Edits to a minibinder against a Paracoccus aminophilus BLUF domain-containing protein

The starting design was a helical minibinder of 82 residues, modelled with its first and third helices lying against a largely helical face of a BLUF domain-containing protein from Paracoccus aminophilus. All structures and binding effects here were computed, not measured, and each outcome reflects how a structure prediction model scored the interface.

Target sequence, possibly one domain of the protein: MHNLNAFFQYAAIRRRARFSAVVGCQVIGAGETWSVLYRSYASISENSPRQIQILRDYSDLVKRCGITGYLHREDEVLFQWFEGPKASVSMMLDLIRCHGSHHGLMIYGNKLQTQRVFSAWSHGSTTTNGVSLFNWANEISKPLHPNSGSALIDFLKTASGQRG

Starting binder sequence: MSKKFYSMLSEILYILDELDAIFEKFLKSGKTEEDKEEAKKELLKVYNREKARLEKEGTKGGKIIIKFVGNYVSNLIERIDQ

On binder helix 1, F5, Y6, M8, L9, I12 and L13 covered a target surface that included I54, L61, L95 and H99. Binder S10 hydrogen-bonded to target D57, and binder D17 and D20 formed salt bridges with target R64. From helix 3, F68 sat among target L61, C65, M91, M92 and L95, while I64 met target C98, N71 met target M91 and K67 paired with target D94. Each new design was made from the running best and compared with it.

The first design was Y14D+N71F. Binder Y14, on helix 1, had no consistent contact with the target, and N71, on helix 3, rested on target M91. Predicted binding was stronger, and both edits entered the running best. F71 lay against target V27, A87 and M91, while D14 only grazed target R16. The binder shifted, bringing its F5 onto target I54 and its M8 onto target C98, and giving up the hydrogen bond from S10. A phenyl ring plausibly suits the nonpolar patch around target M91 better than an amide does, but neither edit was tested alone, so the credit cannot be assigned.

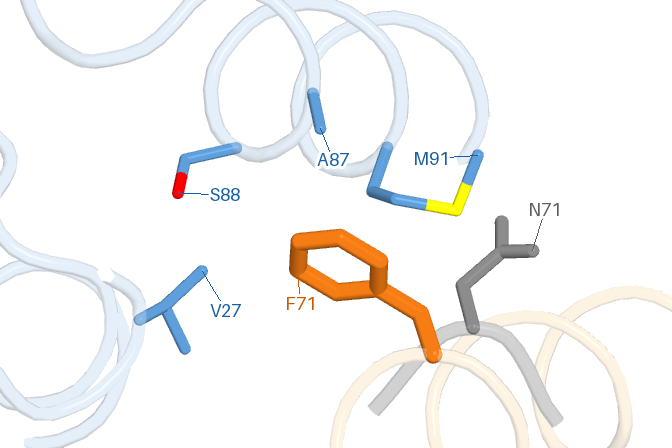
Binder edit N71F, with the old side chain in gray, the new one in orange, and target V27, A87, S88 and M91 in blue. The close-ups each come from a single predicted structure, whose polar contacts are dashed; the text goes by what most predictions agree on, which may be fewer bonds.

L13A shortened a helix 1 leucine that lay across target D57, D60, L61 and R64. The design was predicted to bind more weakly and was dropped. Alanine made only glancing contact with target D60 and R64, and binder F5 came away from target L95. The leucine probably serves to reach target L61 and cover the carbon portions of the surrounding charged side chains, which a methyl group is too short to do.

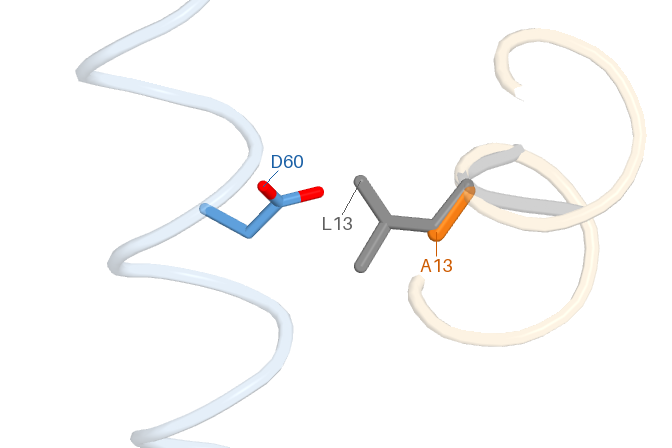
Binder edit L13A beside target D60, with the old binder superimposed on the new pose.

L13Y+D14I replaced that same leucine together with its neighbour D14, which brushed target R16. The pair was predicted to be strongly deleterious, and the running best stood. The variant could not be placed on the target with confidence, leaving no new contacts to interpret. Tyrosine may be too bulky or rigid for the space that leucine filled, although its effect cannot be separated from that of the isoleucine.

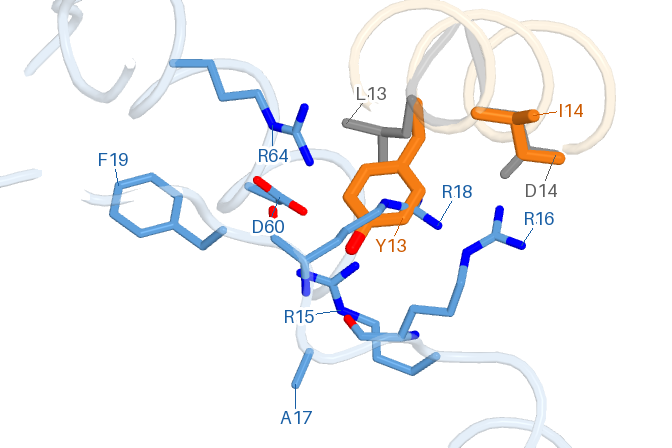
Binder edits L13Y+D14I superimposed on the earlier design's pose, with target R15 through F19, D60 and R64.

G30N changed a binder loop glycine that had no regular partner on the target. The edit was predicted to be neutral and was not kept. The pose moved, but the asparagine found no lasting contact either, suggesting that this loop position has little to do with recognition.

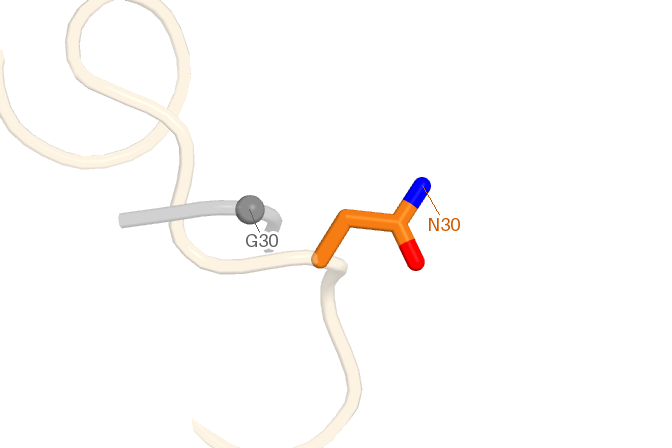
Binder edit G30N, with no target residue near enough to draw.

F23Y added a hydroxyl to a helix 1 ring that did not consistently touch the target. Predicted binding was about the same, so F23 stayed. The tyrosine likewise made no stable contact, and its hydroxyl presumably had nothing to gain or disturb at the interface.

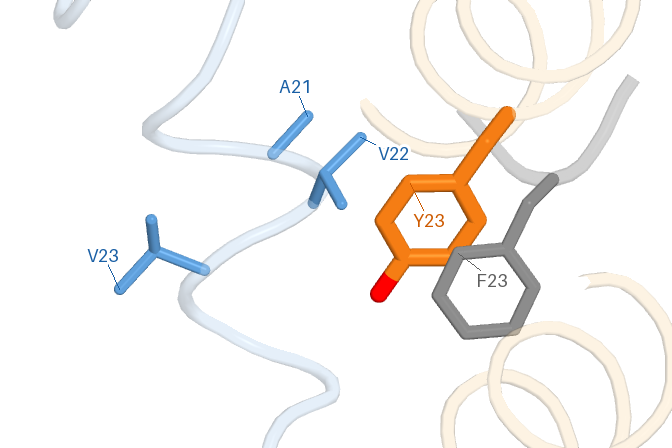
Binder edit F23Y with target A21, V22 and V23.

M1Y replaced the binder's first residue, which lightly touched target G100. This design was inferior by the score and was set aside. The tyrosine made no sustained contact, and the binder settled differently: its F5 left target I54 and L95 for G100, while its L9 picked up target L95 and H99. The cost may have come from moving F5 off a hydrophobic surface, though the contacts do not show why a terminal edit would cause that.

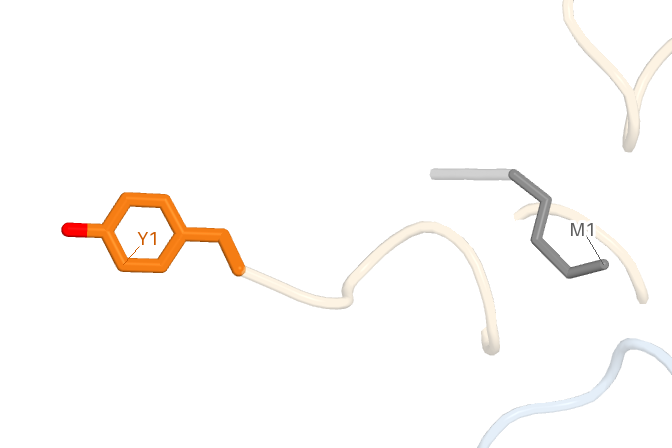
Binder edit M1Y, with the old binder overlaid on the new pose and no target residue close enough to show.

S7E put a negative charge on helix 1, at a serine with no persistent target contact. It was predicted to be beneficial and joined Y14D+N71F in the running best. The glutamate did not engage the target either, so the contacts do not explain the gain. Glutamate generally favors a helix more than serine does and might steady the segment carrying binder F5, Y6 and L9, but that is conjecture.

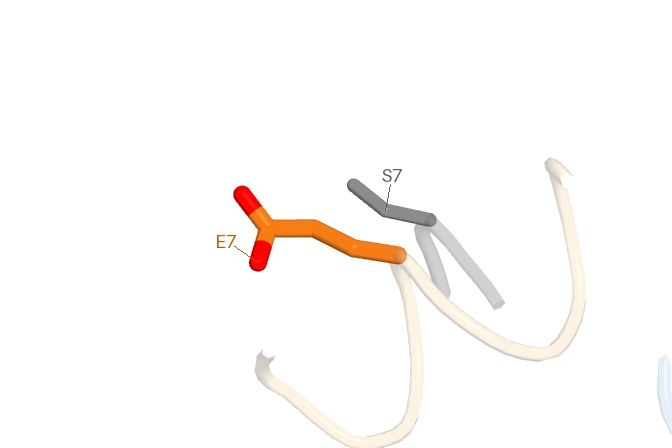
Binder edit S7E, with no target residue within drawing range.

N48E introduced a glutamate on helix 2, where the asparagine had no steady hold on the target. The design scored about level with the running best and was not adopted. E48 also stayed out of the interface, and binder K67 stopped resting on target M91 at no evident cost. Extra negative charge on the binder was apparently not enough in itself to improve the prediction.

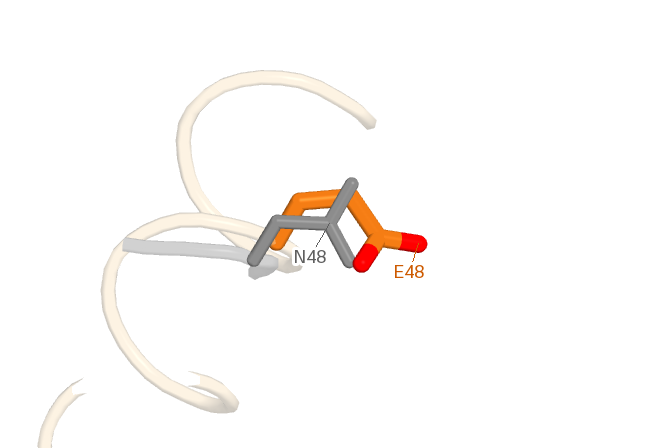
Binder edit N48E, with no target residue nearby to display.

E24Y exchanged a helix 1 glutamate that skimmed target S20 for an aromatic residue. Predicted binding was essentially unchanged, and E24 was retained. The tyrosine did settle against target F19, but that residue lies outside the main binding patch, where an added contact may be too exposed to contribute much.

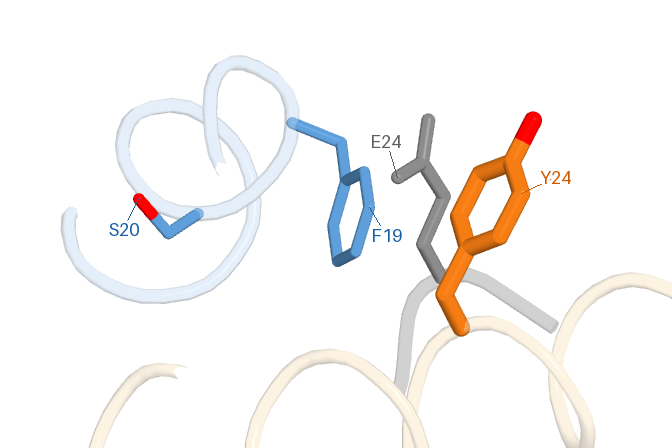
Binder edit E24Y with target F19 and S20.

D14L returned to binder position 14, whose aspartate now just reached target R14. The edit was predicted to be harmless but brought no advantage, and it was not carried forward. The leucine leaned on target Y10, and binder R79 gained contact with target I28. Since an acid and a hydrophobic residue fared alike, this position seems tolerant. That hints, without proving it, that N71F and L13Y were the influential edits in the earlier pairs.

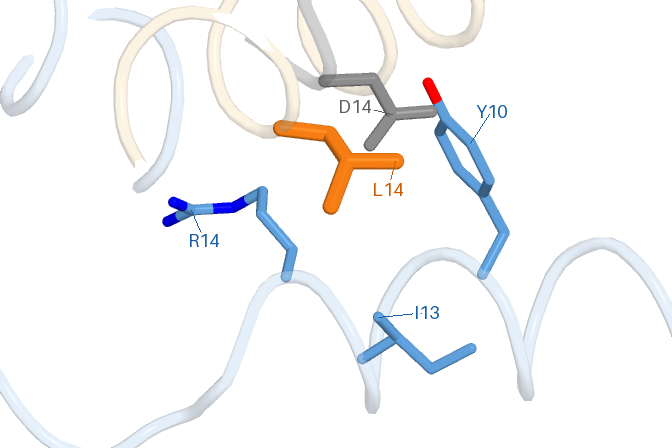
Binder edit D14L with target Y10, I13 and R14.

F68Y added a hydroxyl to the helix 3 phenylalanine nestled among target L61, C65, M91 and M92. The design was predicted to bind far more weakly, and F68 was kept. Tyrosine touched the same target residues, so the likely trouble was chemical. A hydroxyl entering a nonpolar pocket must shed its water without finding a good hydrogen-bond partner, and it also needs extra room. The same substitution had made no difference at binder position 23, outside the interface.

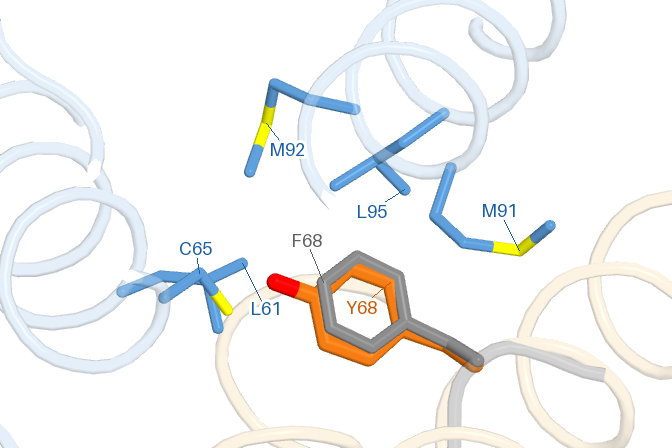
Binder edit F68Y among target L61, C65, M91, M92 and L95.

Y6S removed a helix 1 ring that lay against target R50 and I54. This was predicted to be harmful, and the edit was discarded. Serine still touched target I54 but no longer R50, and binder K4 ended up near that arginine, placing positive charges close together. Reduced surface coverage is a plausible cause, perhaps compounded by the repulsion.

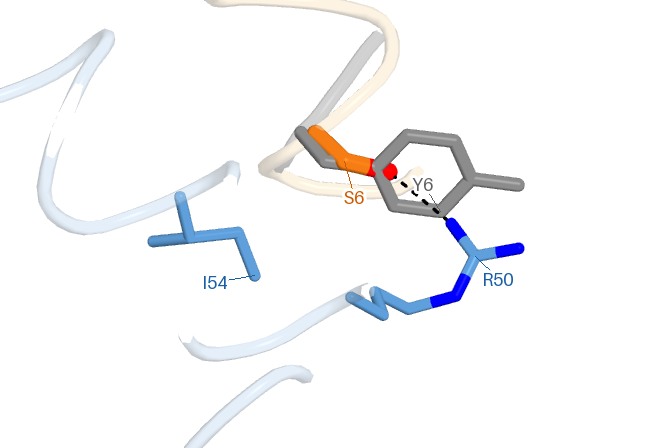
Binder edit Y6S with target R50 and I54.

L16F enlarged a helix 1 leucine that rested on target R64. Predicted binding was much stronger, and this design became the running best. The phenylalanine kept target R64 and extended to L61 and C65. In the adjusted pose, binder F71 also reached target C65, while binder I12 lost target L95 and binder K67 lost target M91. The larger, flat side chain probably filled space beside binder F68, linking helices 1 and 3 in a more continuous hydrophobic cover over target L61 and C65.

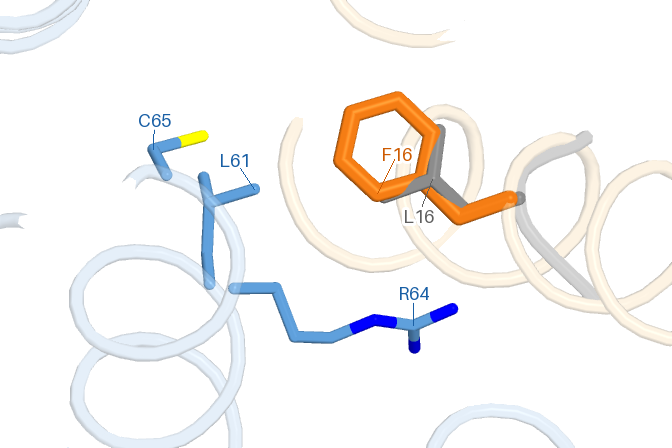
Binder edit L16F with target L61, R64 and C65, the old binder superimposed on the new pose.

G30N was then tried on the new running best, in which the loop glycine still lacked any consistent target contact. The design was neither superior nor inferior by the score, and glycine remained. As before, the pose shifted without the asparagine engaging the target, so the position appeared indifferent to this edit in both backgrounds.

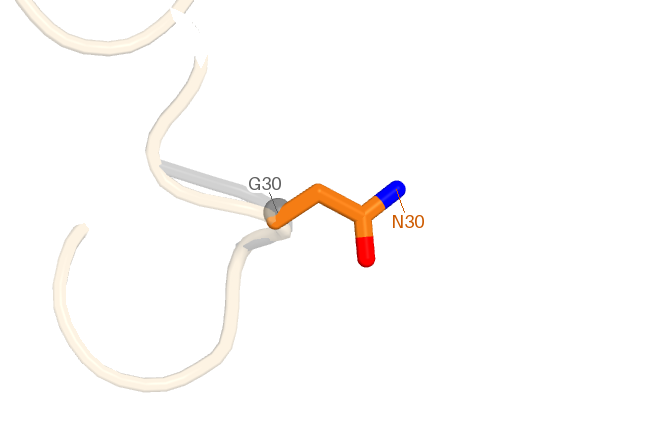
Binder edit G30N, with the old binder overlaid on the new pose and no target residue near enough to draw.

Y6A trimmed the helix 1 tyrosine, which in this running best lay on target I54. The design was predicted to bind more weakly and was not kept. Alanine still touched target I54, and the binder shifted. Both a small polar and a small nonpolar residue had now fallen short here, suggesting that the bulk of the ring mattered and that merely touching target I54 was not enough.

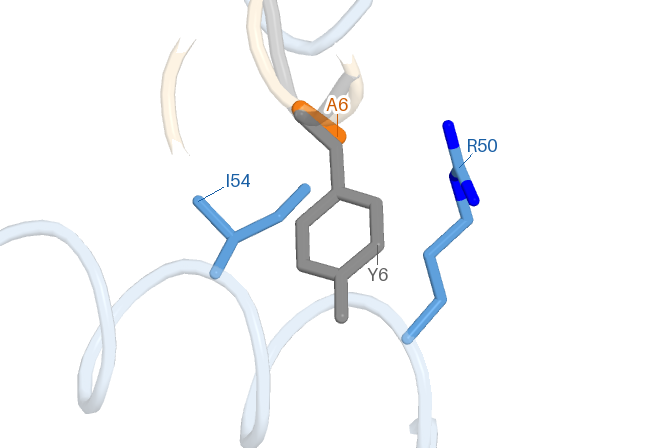
Binder edit Y6A with target R50 and I54, the old binder superimposed on the new pose.

The best design overall was S7E+Y14D+L16F+N71F. It was predicted to bind far more tightly than the starting design, and its interface was modelled with confidence.

Final binder sequence: MSKKFYEMLSEILDIFDELDAIFEKFLKSGKTEEDKEEAKKELLKVYNREKARLEKEGTKGGKIIIKFVGFYVSNLIERIDQ

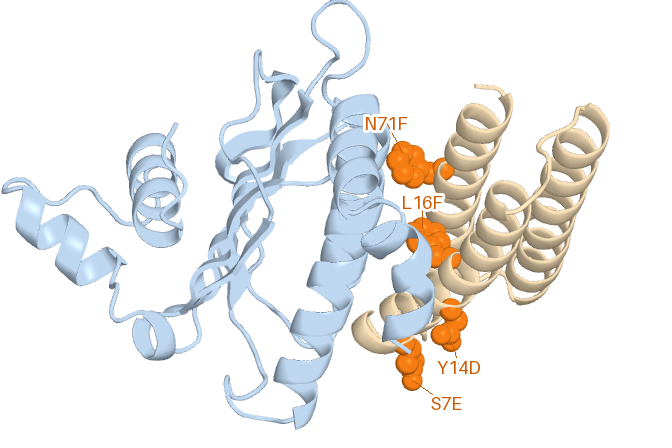
The whole final complex, with the target in pale blue, the binder in pale orange and the side chains that differ from the start as orange spheres.

Against this target, the predictions favor a binder that covers the hydrophobic patch of target L61, C65, M91, M92 and L95 with nonpolar aromatic side chains. Phenylalanine is favored at binder position 68, in the middle of that patch, and at position 16, over target L61, R64 and C65. It probably also suits position 71, against target C65, A87 and M91, though that edit was never isolated. Binder position 13 favors leucine, and position 6 favors the bulk of tyrosine over target I54. Glutamate is preferred to serine at binder position 7, despite making no steady contact.

The rest of the modelled interface was not tested by edits. Binder F5, M8, L9, I12 and I64 extend the nonpolar cover toward target Y58, L95, C98 and H99, and salt bridges border it, from binder D17 and D20 to target R64 and from binder K67 to target D94. On the binder, the predictions disfavor a hydroxyl on the ring at position 68, small side chains at 6 or 13, tyrosine at 1 and the pair L13Y+D14I. They gave no reward for the single edits at positions 14, 23, 24, 30 and 48, and favor a closer fit on the central hydrophobic patch over new contacts around its edge.